# Mutating a nanobody against a bacterial DUF2325 domain protein

Target, a bacterial DUF2325 domain-containing protein: MCVAVIGGVRRLGPHYLRAAERMGVELRLFNEPGAEMADKLYRADAMIIFTNMVSHNGRRLAKKAAKLHGIPVFMHHACGLCTLRECLNCLKIVSDASSGGRCS

Starting binder, a nanobody (VHH): QVQLQESGGGLVQPGGSLRLSCAASGSISNANAMGWYRQTPGNQRELVATILKDGDTYYADSLKGRFTISRENAENTVYLQMNSLKPEDTAIYYCKYSVIYGGYPSRSYWGQGTQVTVSS

Co-folded model of the target and the binder:
């Protein structure tokens, strides 16, 4: 499972990546939406937007890009490591329950 | 599990036309997005065109209205009509099928790709 994260705290980046790795989630971090983000979304299965770190226009751009690539958007106000772990755990549990959780 | 098969690629002269087809093994009416992507060696895949569940379409700006995406739900098929082809359109073209259920990661499927070569 590959998850794009928009608007996390820059200094927490290594911690976000480490937490996702422990859960078997490939994480793609973007401090802000832009052309680089849009080009790399073709691999993502979900997008998380940390709304306290992203402008209103940035949020609209990210949501549009996710829609065009056919991926769901999950928005959270807080951008802490605990919030990320809970969101990723929730996505994994739901994915596992719906079809066995992984592409075979 | 959805399987996708692209067809309609080939060799064409500049200014020519091709119609790509993407046949799905199941219903496409539930797809949140179906799209065409292309890839040249050494580069990442780029989005070419998308058709959304509501019928809205999107095209990369570089296409300048030369390509048209469409779908036929009764045939479970998505098409890419490519007109006024240029050498820079040379790539492997991939179809993507994506479905979203609320609260879930997307389920995405890719075809194997079809080669388009535009050469004089």
């Amino acid at each position: 499972m590959c998850v794009a994260v928009i608007g996390g705290v820059r200094r927490l980046g290594p911690h976000y990546l480490r937490a996702a790795e422990r859960m078997g989630v490939e994480l793609r971090l973007f401090n802000e939406p832009g052309a680089e983000m849009a080009d790399k979304l073709y691999r993502a299965d979900a997008m998380i937007i940390f709304t306290n770190m992203v402008s209103h226009n940035g949020r609209r751009l990210a949501k549009k890009a996710a829609k065009l690539h056919g991926i769901p958007v999950f928005m959270h106000h807080a951008c802490g490591l605990c919030t990320l772990r809970e969101c990723l755990n929730c996505l994994k549990i739901v994915s596992d329950a719906s079809s066995g959780g992984r592409c075979s | 599990q959805v399987q996708l098969q692209e067809s309609g690629g080939g060799l064409v002269q500049p200014g020519g036309s091709l119609r790509l087809s993407c046949a799905a093994s199941g219903s496409i009416s539930n797809a949140n997005a179906m799209g065409w992507y292309r890839q040249t060696p050494g580069n990442q895949r780029e989005l070419v065109a998308t058709i959304l569940k509501d019928g809205d379409t999107y095209y990369a700006d570089s296409l300048k209205g030369r390509f048209t995406i469409s779908r036929e739900n009764a045939e479970n098929t998505v098409y890419l009509q490519m007109n006024s082809l240029k050498p820079e359109d040379t790539a492997i073209y991939y179809c993507k099928y994506s479905v979203i259920y609320g609260g879930y990661p997307s389920r995405s499927y890719w075809g194997q790709g079809t080669q388009v070569t535009v050469s004089s």

Numbering is sequential along each chain, with no antibody scheme applied. Every structure and binding effect here comes from computation, not experiment.

The site centers on a target helix ending in Lys67, Leu68 and His69, and the loop after it, Gly70 to Pro72. The binder's CDR2 meets the helix, while its framework residues Tyr37, Gln44, Arg45 and Trp110 gather around the target's Tyr42. CDR3 follows the loop and reaches the target's Asp45 and a second helix carrying Leu91, Val94 and Ser95.

Each variant is built on and compared with the reference, meaning the best design so far. A mutation is kept only if it improves on that design.

## S106R

If S106R is applied to the binder, predicted binding drops sharply. Ser106 in CDR3 rests against the target's Ile71 and hydrogen bonds to the backbone of Asp45 through both its own backbone and its hydroxyl. Arginine might seem a natural partner for an aspartate, but it yields no reliable pose. The likely problem is bulk where the two backbones run close together.

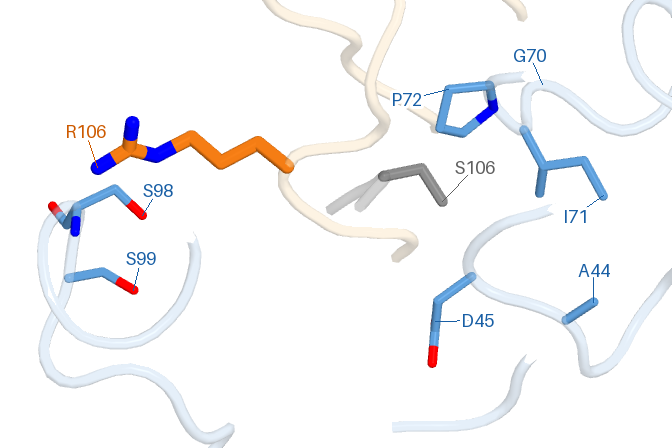
S106R laid onto the earlier pose near target Asp45 and Ile71, with the old side chain gray, the new one orange and target residues blue. Throughout, dashed lines are the polar contacts of just the one model drawn; the description keeps to bonds found in a majority of the models.

## T50L

As a result of T50L, much of the predicted affinity is lost. Thr50 in CDR2 sits against the target's Leu68 and hydrogen bonds to its backbone. Leucine is larger and has no hydroxyl, and the variant cannot be placed with confidence. Either difference could be responsible.

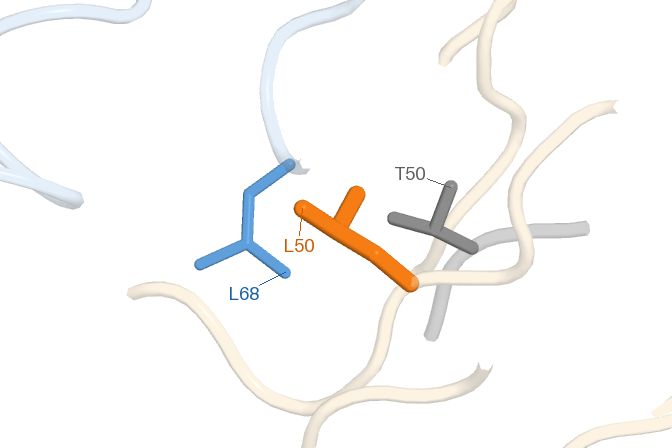
T50L beside target Leu68.

## S106A

The S106A variant is predicted to engage the target more strongly than the reference does, and becomes the new reference. Alanine keeps the backbone-to-backbone bond with the target's Asp45 and the contact with Ile71, giving up only the hydroxyl's bond. That bond is evidently dispensable, and a methyl group may sit more comfortably beside the nonpolar isoleucine.

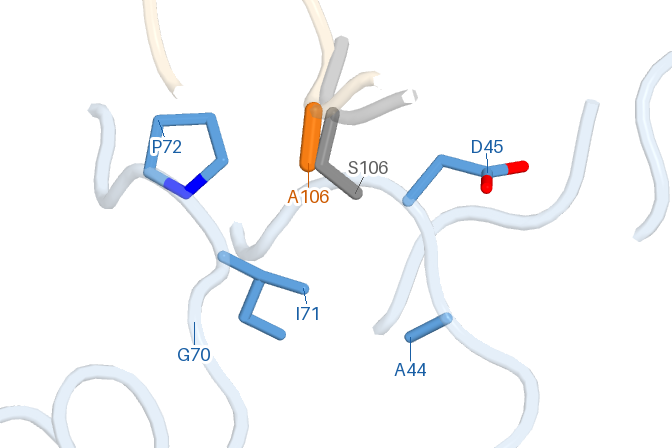
S106A with target Asp45 and Gly70 to Pro72.

## A106Q

Relative to the reference, A106Q probably binds far worse, according to the model. Glutamine leaves the target's Asp45 and Ile71 and only grazes Val94. The binder's Tyr104 finds new contacts with target Phe74, Cys90 and Leu91, but binder Ser98 and Ile100 both lose hold of target Gly70. The longer side chain appears to push CDR3 out of place.

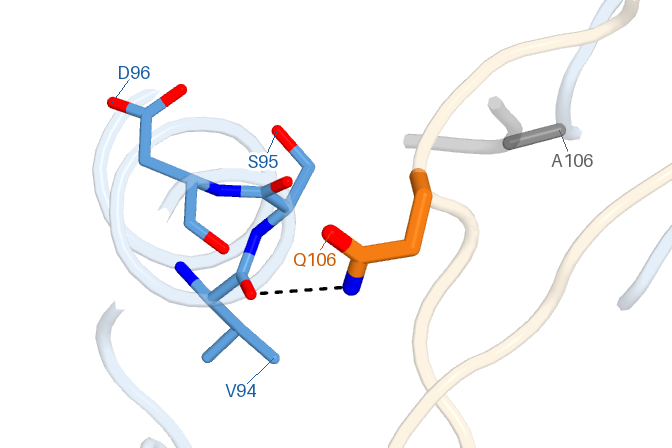
A106Q near target Val94 and Ser95, with the old binder laid onto the new pose.

## Y104F

Think of Y104F as a large downgrade to predicted binding. In the reference, Tyr104 of CDR3 lies against the target's Val94, Ser99 and Arg102. Phenylalanine only brushes Val94 and Ser95, and the binder's Ile100 slips off target Gly70. The missing hydroxyl had no identified hydrogen bond, so the size of the loss is hard to explain, though a polar tip may suit this stretch of target loop.

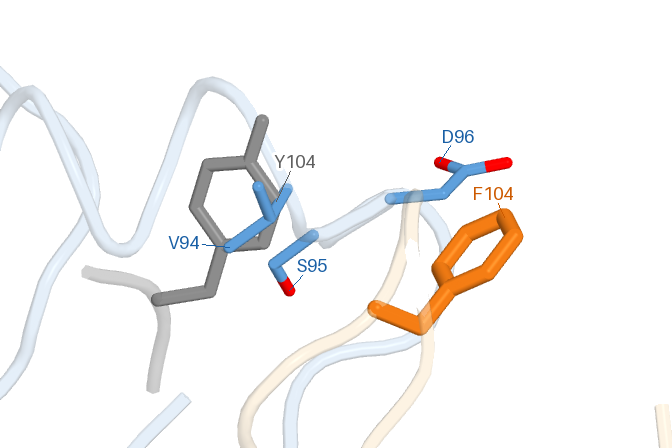
Y104F near target Val94 to Asp96, with the old binder laid onto the new pose.

## A106L

For A106L, the model expects binding to fall steeply. Alanine's fit against the target's Asp45 and Ile71 gives way to a complex with no dependable pose. Leucine is nonpolar like alanine, which points to size as the limit here.

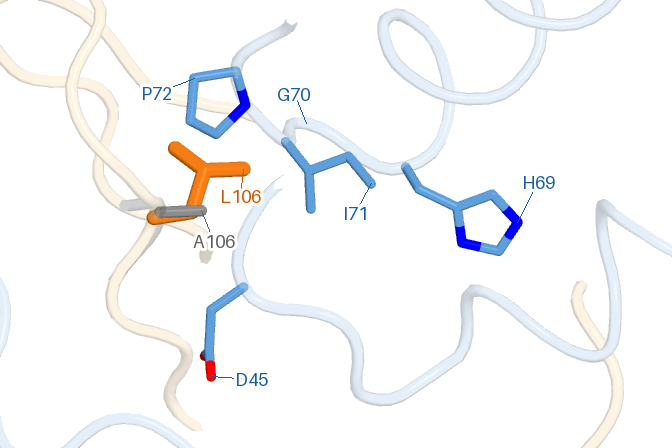
A106L with target Asp45 and His69 to Pro72.

## Y104K

With Y104K applied, predicted binding goes up, and this variant becomes the reference, carrying S106A along. Lysine keeps tyrosine's contact with the target's Val94, leaves Arg102, and adds hydrogen bonds to the backbone of Ala97 and Ser99. Next door, the binder's Pro105 picks up target Ser95. Lysine plausibly does two jobs: its carbon chain covers the valine while its amine reaches backbone carbonyls.

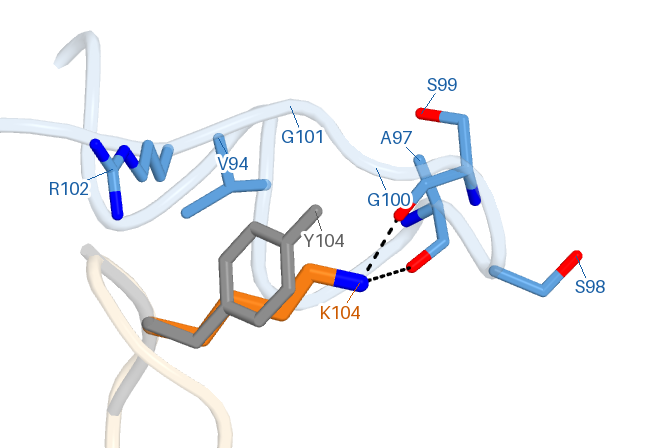
Y104K with target Val94 and Ala97 to Arg102.

## A106H

A106H costs a great deal of predicted affinity. Histidine gives up the target's Asp45 and Ile71, scarcely reaches Ser95, and the binder shifts. New hydrogen bonds form from binder Asn32 to target Gly70 and from binder Tyr58 to target Lys67. However, the binder's Ser98 and Ile100 lose Gly70, and its Leu47 loses target His69. Again, a larger residue seems not to fit.

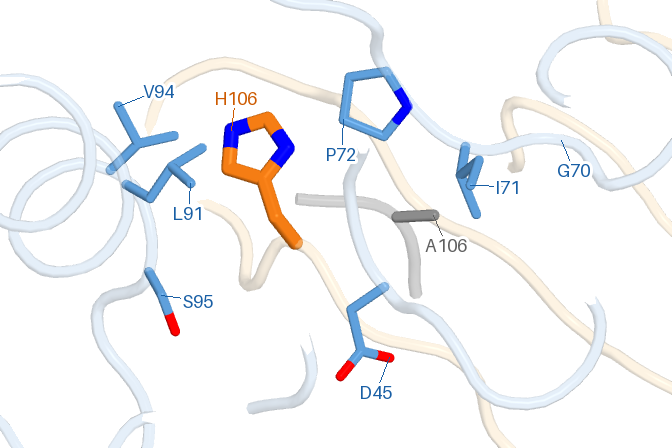
A106H with target Asp45, Ile71, Val94 and Ser95.

## S98R

In the model, the S98R variant engages the target much less strongly than the reference. The binder's Ser98, in CDR3, touches target Gly70 and hydrogen bonds to its backbone. Arginine keeps the contact and trades that bond for a salt bridge with target Asp45 and bonds to the backbone of Ala44 and His69.

That looks attractive, but the binder's Lys96 switches its hydrogen bond from target His69 to Tyr42, and binder Leu47 also loses His69. Making room for arginine may cost more than its new bonds return.

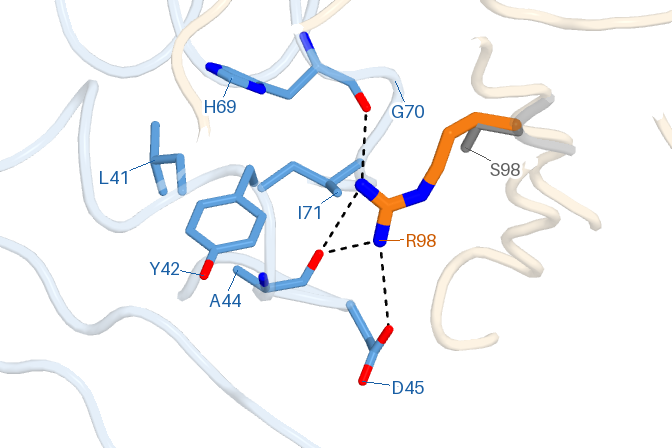
S98R with target Ala44, Asp45, His69 and Gly70.

## G102P

Compared with the reference, G102P is predicted to bind about the same, so glycine stays. Either residue at this CDR3 position makes only glancing contact with the target's Arg102. Proline restricts the backbone much more than glycine does, but that seems to matter little at the edge of the interface.

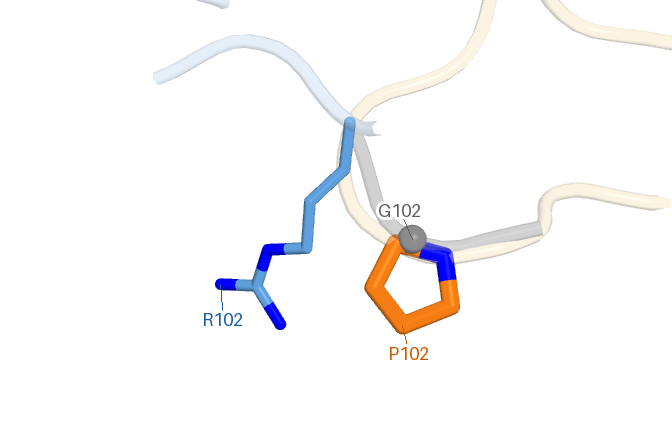
G102P beside target Arg102.

## I100L

Count I100L as a major downgrade to computed binding. Ile100 in CDR3 spans the target's Gly70, Ile71 and Pro72. Leucine keeps the last two but misses Gly70, and the binder's Lys104 loses its bond to target Ser99. The two side chains are isomers, so shape is the likely cause: leucine seems to cover this loop less well.

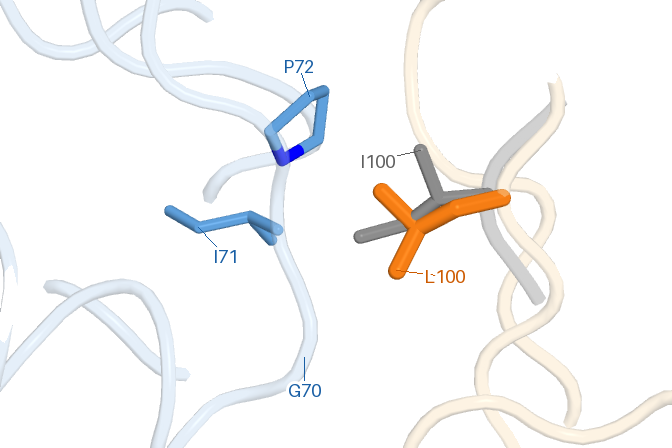
I100L against target Gly70, Ile71 and Pro72.

## Y58R

For Y58R, binding is expected to fall a long way. Tyr58 in CDR2 lies against the target's Lys64 and Leu68, and with arginine no convincing pose emerges. The mutation removes a flat packing surface and brings a positive charge near target Lys64 and Lys67, both of which could hurt.

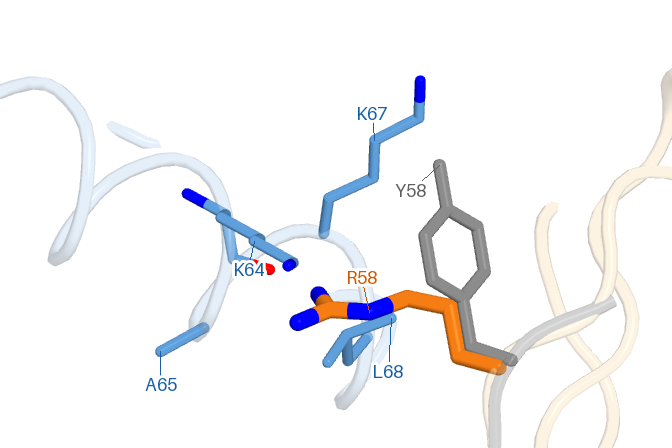
Y58R laid onto the earlier pose near target Lys64, Lys67 and Leu68.

## I100Y

If I100Y is applied, predicted binding stays about flat, and the reference keeps isoleucine. Tyrosine covers the same target residues, Gly70, Ile71 and Pro72. The binder's Lys96 gains a bond to the backbone of target Tyr42, and its Ala106 packs against Asp45, with no net benefit. Taken with I100L, this suggests that covering the whole patch matters more than side-chain size.

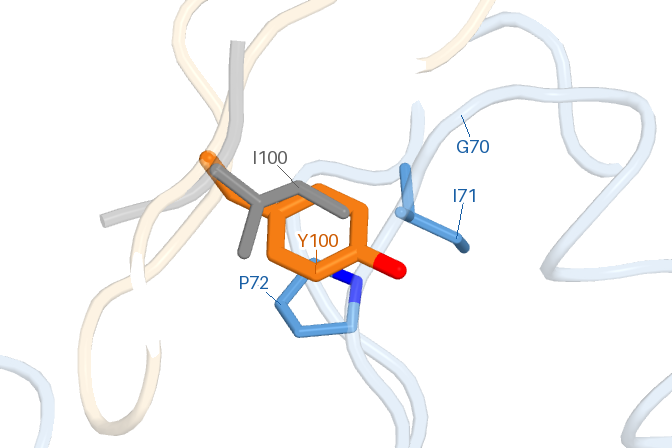
I100Y against target Gly70, Ile71 and Pro72.

## K104L

As a result of K104L, predicted affinity is lost. Leucine still contacts the target's Val94 but cannot make lysine's hydrogen bonds to Ala97 and Ser99, and the binder's Pro105 loses target Ser95. Both nonpolar residues tried here trail the polar-tipped ones they replace, which suggests that covering the valine is only part of the job.

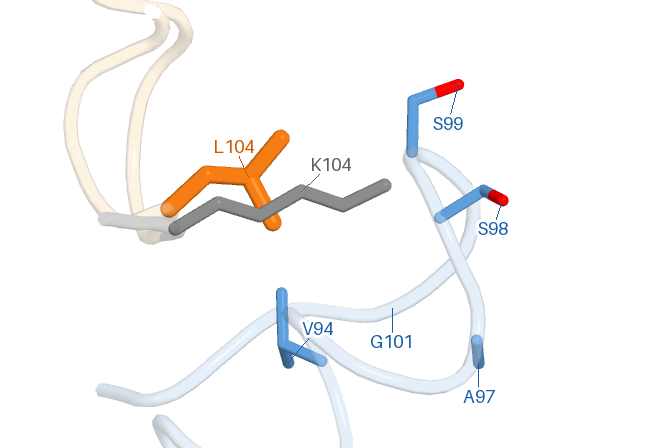
K104L with target Val94, Ala97 and Ser99.

## P105V

The P105V variant is modelled as engaging the target far more weakly than the reference. Pro105 in CDR3 nestles among the target's Met1, Asp45, Leu91 and Ser95. Valine keeps Met1 and Leu91 but exchanges the other two for Val94.

New contacts appear elsewhere, including binder Lys104 against target Phe74. Meanwhile, binder Gly103 loses its backbone bond with target Cys103, binder Ile100 leaves target Gly70, and binder Leu47 leaves target His69. Such widespread changes suggest that proline's ring holds CDR3 in shape.

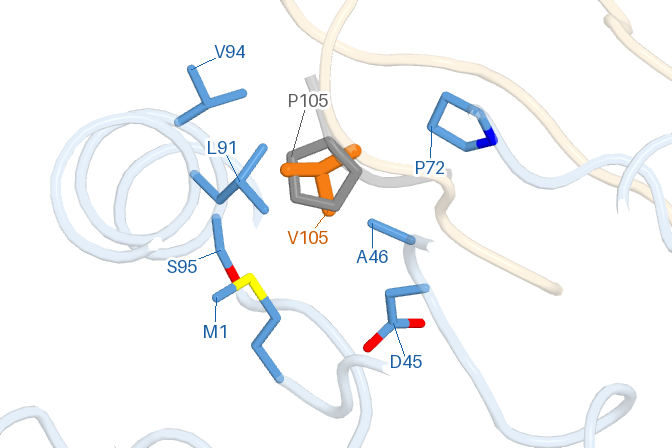
P105V with target Met1, Asp45, Leu91, Val94 and Ser95.

## P105K

Relative to the reference, P105K probably binds much worse, going by the prediction. Lysine abandons proline's contacts, only skimming the target's Val94 and Cys103, and the binder moves. Its Ala106 gains target Pro72, but its Ser98, Gly103 and Lys104 lose their bonds to target Gly70, Cys103 and Ser99, respectively. A flexible, charged chain seems a poor substitute for a rigid ring in this partly nonpolar spot.

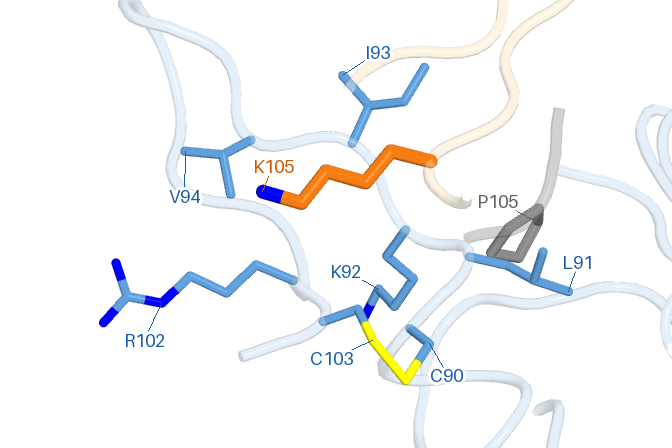
P105K near target Val94 and Cys103, with the old binder laid onto the new pose.

## Y58F

Think of Y58F as neutral for predicted binding, so tyrosine stays. Phenylalanine keeps the contacts with the target's Lys64 and Leu68, and the binder's Lys96 adds a bond to the backbone of target Tyr42. Set beside Y58R, this suggests that the ring does the work and the hydroxyl is optional.

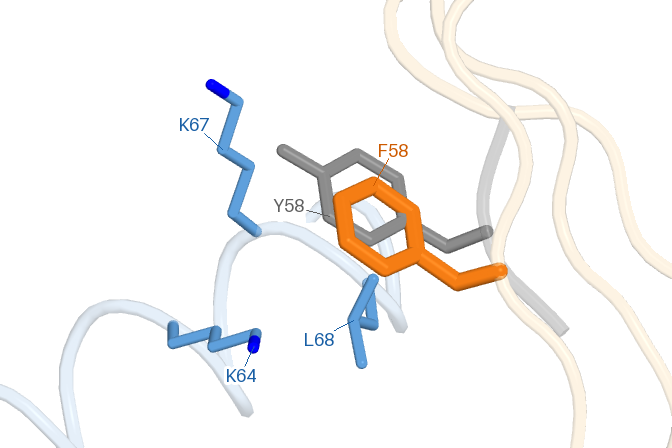
Y58F with target Lys64, Lys67 and Leu68.

## The resulting design

The overall best design carries S106A and Y104K: QVQLQESGGGLVQPGGSLRLSCAASGSISNANAMGWYRQTPGNQRELVATILKDGDTYYADSLKGRFTISRENAENTVYLQMNSLKPEDTAIYYCKYSVIYGGKPARSYWGQGTQVTVSS

It is predicted to bind far better than the starting nanobody, though the modelled interface is only moderately certain.

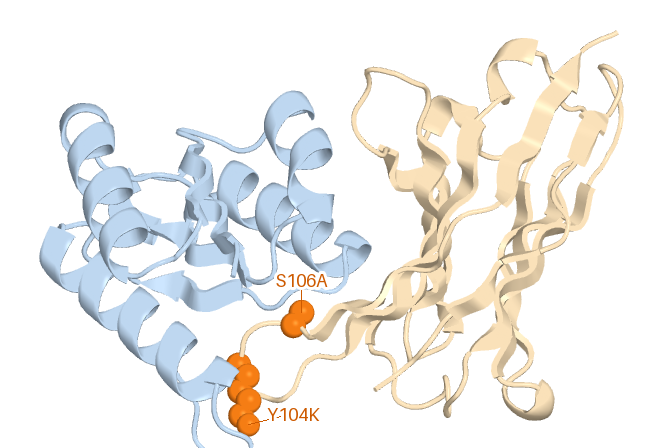
The final complex, with the target pale blue, the binder pale orange and the mutated side chains as orange spheres.

## What this target wants

In CDR3, the predictions favor a very small residue at binder position 106, with alanine ahead of serine, presumably so the backbone can pair with target Asp45. They favor proline at 105, against target Met1 and Leu91, and lysine at 104, lying along target Val94 and bonding to the loop beyond. At 100, isoleucine or tyrosine covers target Gly70 to Pro72, while serine at 98 bonds to Gly70. Position 102 takes glycine or proline.

In CDR2, they favor threonine at 50 and an aromatic ring at 58, both against target Leu68. The framework contacts around target Tyr42 and His69 are present in the final design, but those binder positions are untested.

The predictions argue against bulk at 106, purely nonpolar residues at 104, valine or lysine at 105, leucine at 50 or 100, and arginine at 58 or 98. Be wary, too, of new contacts, even a salt bridge, that come at the expense of the existing hold on the target's His69 and Gly70.